# Substitutions in a minibinder against a Halodesulfovibrio PAS fold-4 domain-containing protein

Target sequence: MCRPLEALTHTATELGSAPLPTEIPKELELDALTMALVRSGEVFSRRMQNATERRSYFESLFKGMPGYVSVVDTSFTIVHANNAFMETFAIAEGRSCRHVCTREFPGGNCPVAKVFISKEPVVVTEEGIYPDGTAALWLVSVSPVFDSMGQLAAAIESRLDISEVVKADVTRLYGT

Starting minibinder: MTILEEIIALQAQMVSKQNRLLRIMDKLDQDISDEEFLDLYRAARRTKREIKAYYAEIQRKTRQALRQA

In silico complex, binder last:
């Protein structure tokens, strides 16, 4: 039933392209169709390899950007994070952001939860602790992420350590 | 405007660029032509350079605050 079609599809995948003569005998027509089918298969293989390379390039750009960045879906799962975020908070993509965050979850104090409700950006400060016990004061910005249908799909969170700037302001104002 | 206020404004600009980079990545999940891919790649590299520039300026402002303390 499908064996002759499968043979032509398989042959086209495995053969390269060739120019067709002006007049083609029926046997050469089958060979030319076979060559066209192989050409299509080679193009498909190159497109798949290029797509992998395309994805790898953009993943590298995102992973290597400075700052602490994560993308959290509506289940509070980290779906993307840059290297600095994952290293600093000792967490991987696919984990719940609740394991990193000490925010109160009932009551809506979590800026990610607020963004999921309001669909508007939020900027807050948060006190935190690095894994080595050093205190941090985070400037946290959270923005909604919408899918191609315009539906809320995630939130992007960016954190900046402003501890040193705040300490410097205190020293300048009060002499220590 | 205080140095902290300048840093807050710089972070807002940097976050806008981080959002743009994410949206470029989402477009790569679509079936796009080689020409569209090259345009997106150039835009992504440009956007990352902008993010780095904002981050570097934030670091510079932080050092300025420390020197003035």

All structures and outcomes here come from computational prediction, and none has been measured in an assay.

## K27R

K27R ranks level with the starting design. Neither lysine nor arginine at this site in the binder's first helix makes steady contact with the target. Binder Asp29 loses its salt bridge to target Arg55, at no apparent cost.

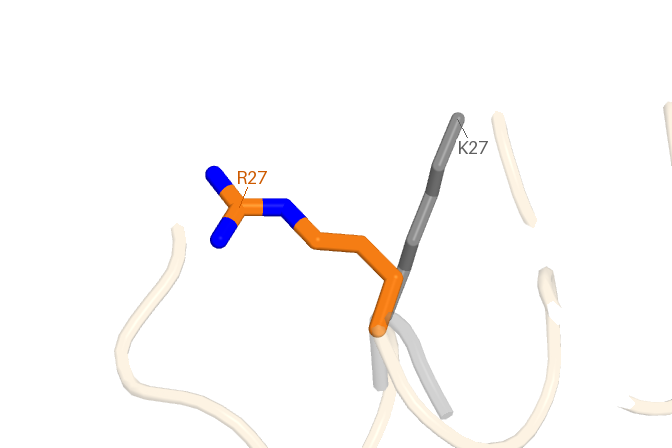
K27R, with no target residue near enough to draw; the close-ups show old side chains in gray, new ones in orange and target residues in blue. Here and below, any dashes link polar atoms that lie close in one sampled model; the discussion ignores those that don't recur across predictions.

## V15S, M25Y and D34T

This mutant scores about the same as the start. In the first helix, Ser15 only grazes target Ser141, which valine packed against. Tyr25 keeps methionine's contact with target Phe58 and extends to Arg55, Glu59 and His80. In the second helix, Thr34 trades a salt bridge to target Arg54 for a hydrogen bond to target Gln49. Gains and losses may cancel, and none of these substitutions is kept.

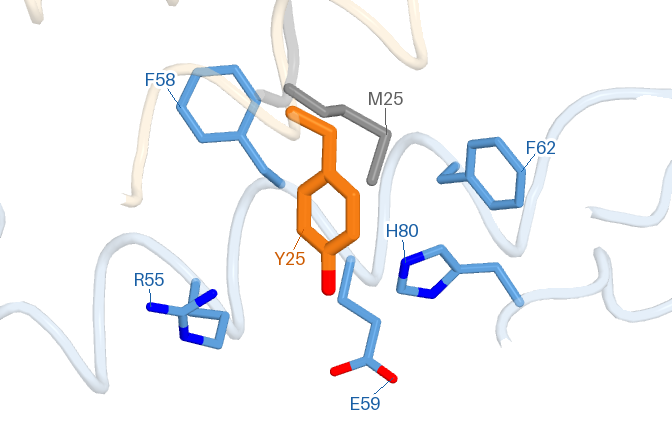
M25Y beside target Arg55, Phe58, Glu59, Phe62 and His80.

## I32A

I32A leaves the ranking essentially unchanged. Ile32, in the loop between the binder's helices, only brushes target Arg54, while Ala32 makes a backbone hydrogen bond to it. The larger side chain seems dispensable.

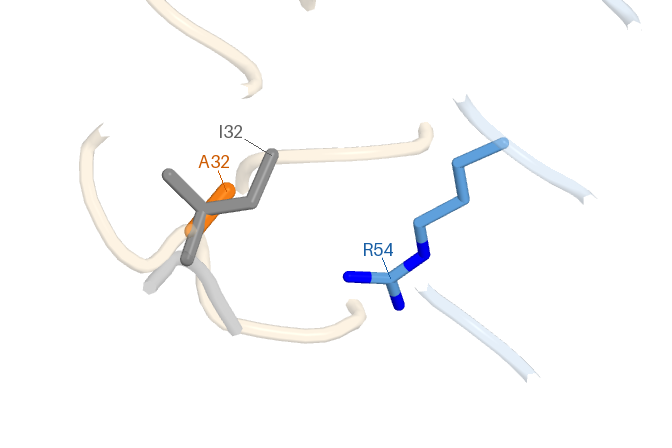
I32A next to target Arg54.

## Q11L, N19D and R23Q

Together, these first-helix substitutions rank far lower than the start and are discarded. The mutant has no reliable pose, so its contacts cannot be read. Previously, Gln11 hydrogen-bonded to the backbone of target Leu139 and packed against Leu139 and Leu160, Asn19 lightly touched target Ser143 and Ile156, and Arg23 had no steady partner.

Leucine cannot make that side-chain hydrogen bond, so Q11L is a plausible culprit. However, the other substitutions make the binder more negative, and none is tested alone.

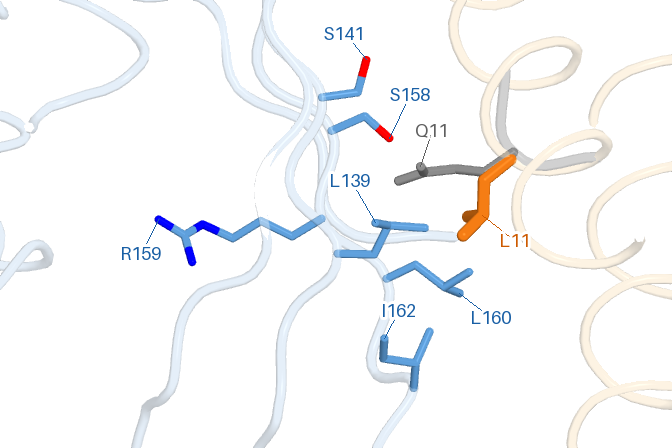
Q11L, overlaid on the earlier design's pose, among target Leu139, Ser141, Ser158, Arg159, Leu160 and Ile162.

## Q68N

The score is indifferent to Q68N. Gln68, at the end of the binder's second helix, just reaches target Arg172, and the shorter asparagine has no lasting contact. That marginal touch probably contributes little.

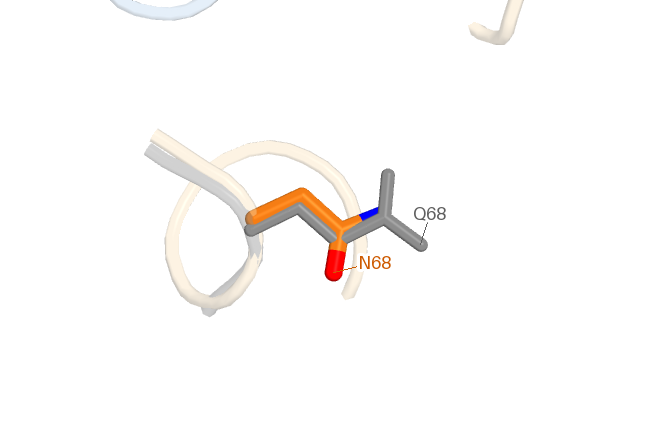
Q68N, with the old binder overlaid on the new pose and no target residue near enough to draw.

## A65E

A65E ranks alongside the start. Alanine at this second-helix site skims target Val165 and Ala168, whereas glutamate packs against both and forms a salt bridge with target Arg172. It also brings a negative charge close to target Asp169, which may offset the attraction. The starting design remains the best so far.

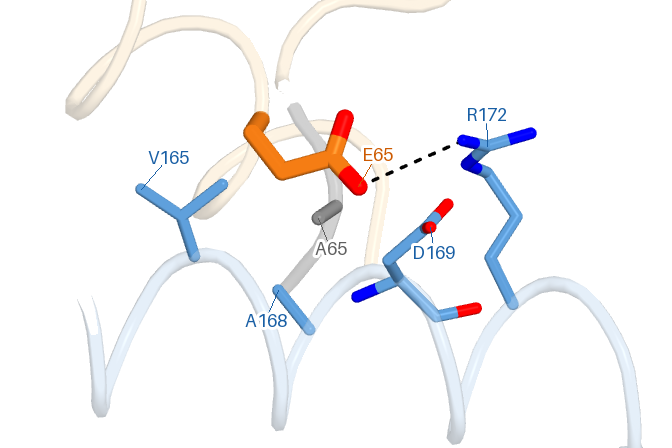
A65E with target Val165, Ala168, Asp169 and Arg172.

## I51L

I51L is neither superior nor inferior by the score. Both isomers pack from the binder's second helix against target Met65 and Pro66, suggesting that this hydrophobic loop patch is not particular about branching.

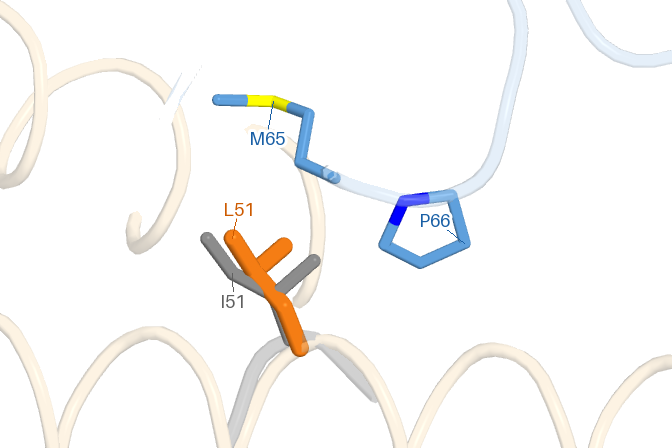
I51L against target Met65 and Pro66.

## A12P, F37L and L66I

This mutant ranks higher and becomes the best design so far, with all three substitutions carried forward. Pro12 lightly touches target Val123 and Ser141, where alanine had no steady contact. In the second helix, Leu37 still packs on target Arg54, and Ile66 on target Glu164.

More changes elsewhere. Binder Leu4 gains target Val166, binder Gln11 packs against target Ser141, and binder Asn19 hydrogen-bonds to the backbone of target Pro144. Binder Gln18 loses its hydrogen bond to target Ser158, and binder Asp34 its salt bridge to target Arg54. Proline tends to bend helices and might reseat the first one, but no single substitution can be credited.

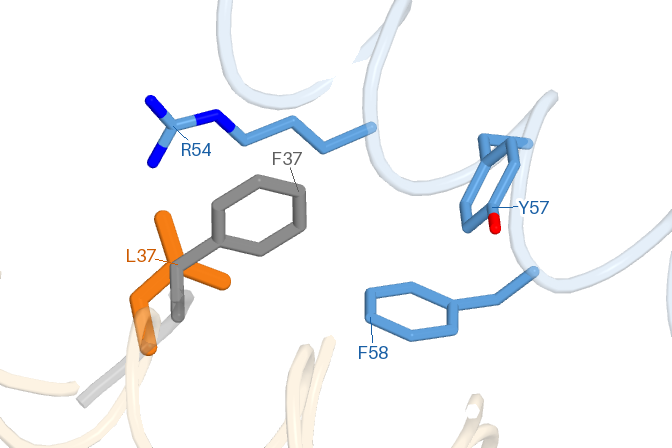
F37L near target Arg54, Tyr57 and Phe58.

## Y55W

Y55W is predicted to stabilize the complex and joins the best design so far. Tyrosine at this second-helix position lies against target Pro66 and Gly67. Tryptophan keeps those contacts and also reaches target Leu160, so its larger ring probably helps by spanning the nonpolar surface between loop and strand. Binder Gln18 also gains a hydrogen bond to the backbone of target Pro66.

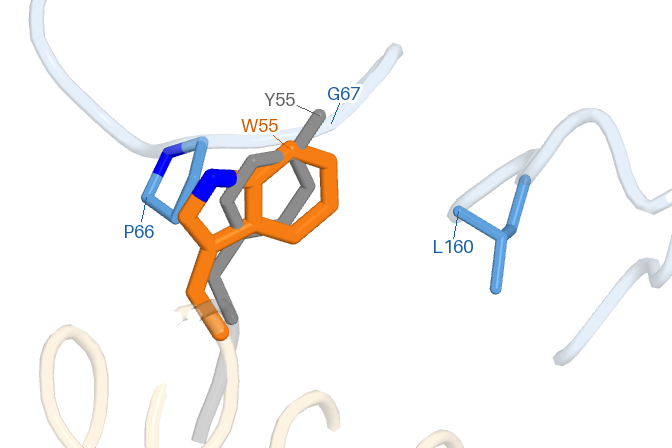
Y55W with target Pro66, Gly67 and Leu160.

## M25Q

M25Q ties with the best design so far and is not adopted. Binder Met25 packs against target Phe58 and Phe62, while glutamine keeps Phe58 and exchanges Phe62 for Glu59. This helix surface mixes aromatic and charged residues, which may explain why it accepts a polar side chain of similar length.

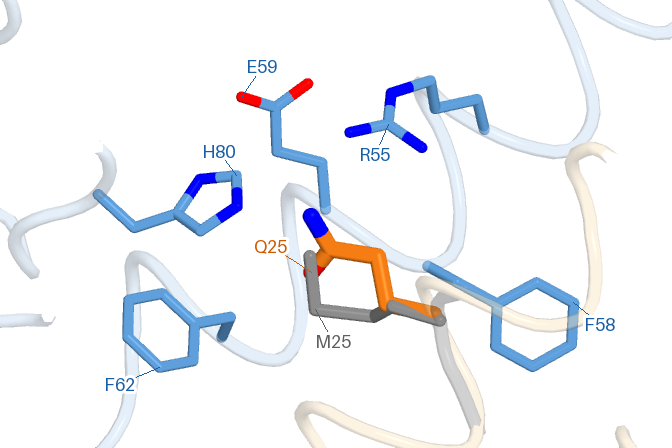
M25Q, with the old binder overlaid on the new pose, beside target Arg55, Phe58, Glu59, Phe62 and His80.

## V15H

By the score, V15H is superior, and it is carried forward. Binder Val15 packs only on target Ser141. Histidine spreads across neighboring target strands, contacting Ser141, Val142, Ser143, Ile156, Glu157 and Ser158, and hydrogen-bonds to Ser143 and Ser158.

A flat ring with polar nitrogens suits a sheet surface lined with serine hydroxyls. The earlier Ser15 was polar too but hardly reached the sheet, so the likely advantage is reach combined with hydrogen bonding.

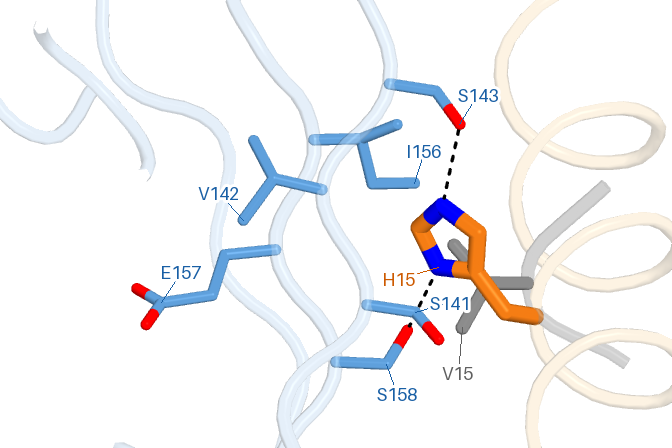
V15H over target Ser141, Val142, Ser143, Ile156, Glu157 and Ser158.

## A69G

With A69G, the ranking holds steady. The binder's terminal alanine packs against target Ala168 and Thr171, and glycine only grazes them. Packing at this tip appears to matter little, and alanine stays.

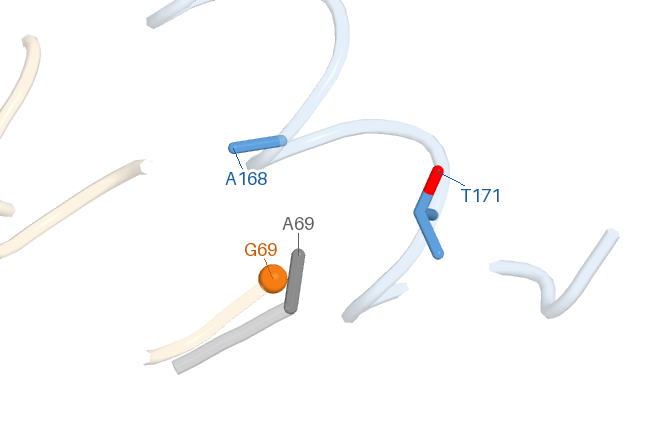
A69G near target Ala168 and Thr171.

## D34P, I51V and I66V

These second-helix substitutions rank on a par with the best design so far and are left behind. Neither Asp34 nor Pro34 has a steady target partner. Val51 preserves isoleucine's packing on target Met65 and Pro66, while Val66 slips from packing on target Glu164 to brushing it and Ala168. Slightly smaller side chains seem tolerable at both sites.

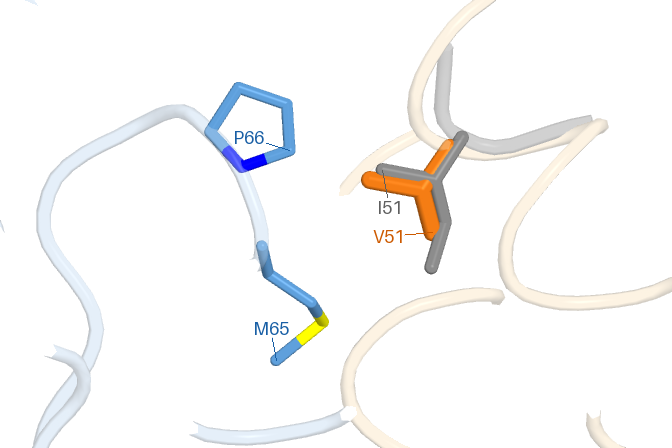
I51V against target Met65 and Pro66.

## L28V, L40F and I66V

No clear shift in rank follows from this combination, so the best design so far stands. At the end of the first helix, Val28 keeps leucine's contact with target Phe58 and adds packing and a backbone hydrogen bond to target Arg54. On the second helix, Phe40 skims target Phe58 just as leucine did, and Val66 again loosens the contact with target Glu164. The added contacts bring no net benefit.

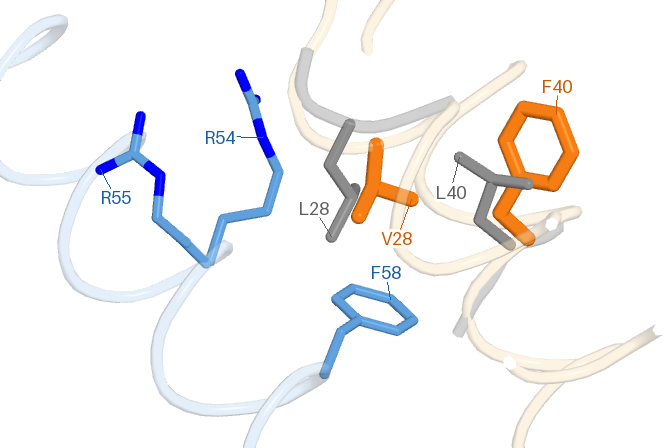
L28V and L40F around target Arg54, Arg55 and Phe58.

## L38I, K48V and W55F

This set of second-helix substitutions is predicted to destabilize the complex greatly and is rejected. Position 38 has no steady target contact before or after, and Val48 packs on target Leu61 as lysine did. Phe55 retains target Pro66 and Gly67 but loses Leu160. Binder Gln11 also loses Leu160, along with its hydrogen bonds to the backbones of target Leu139 and Ser158.

The smaller ring may contribute, but Tyr55 also missed Leu160, so that gap may not explain so large a drop. Isoleucine and valine also favor helices less than the residues they replace. The individual effects cannot be separated.

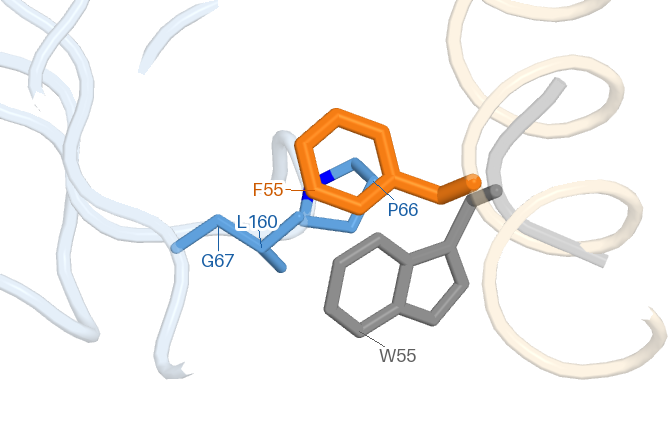
W55F with target Pro66, Gly67 and Leu160.

## The final design and what the target favors

The best design overall carries A12P, V15H, F37L, Y55W and L66I. It ranks far higher than the start and has a confidently predicted interface.

Final sequence: MTILEEIIALQPQMHSKQNRLLRIMDKLDQDISDEELLDLYRAARRTKREIKAYWAEIQRKTRQAIRQA

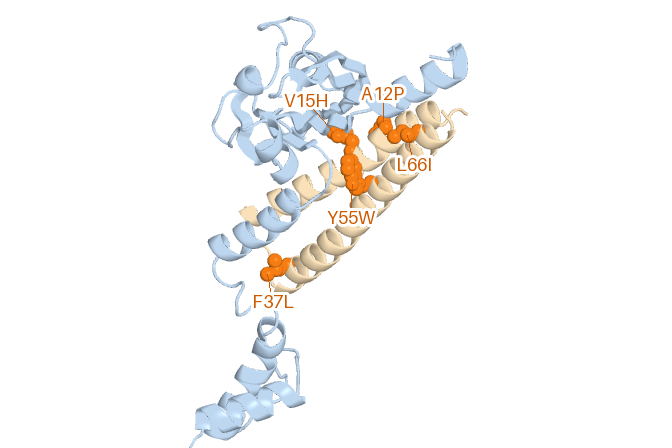
The final complex, with the target in pale blue, the binder in pale orange and side chains that differ from the start as orange spheres.

The predictions most clearly favor a polar ring at binder position 15, where histidine hydrogen-bonds to target Ser143 and Ser158, and a large aromatic at position 55, where tryptophan links target Pro66 and Gly67 to Leu160. Pro12, Leu37 and Ile66 are supported only as a group.

Binder Gln11 and Gln18 supply hydrogen bonds to the target's sheet and Pro66 loop. Around them, binder Leu4 and Ile7 cover target Val165, binder Ile8 covers target Leu139, and binder Leu22 meets target Phe62, Val71, Val145 and Ile156. These roles are read from the modelled contacts, without individual tests. Binder position 51 accepts several aliphatic side chains, and position 25 accepts varied residues against target Phe58.

The predictions give little reason to pursue peripheral salt bridges or tune the binder's C-terminal tip. They argue for avoiding changes that disturb Gln11's backbone hydrogen bonds or shrink Trp55, although the evidence for large losses comes only from combined substitutions.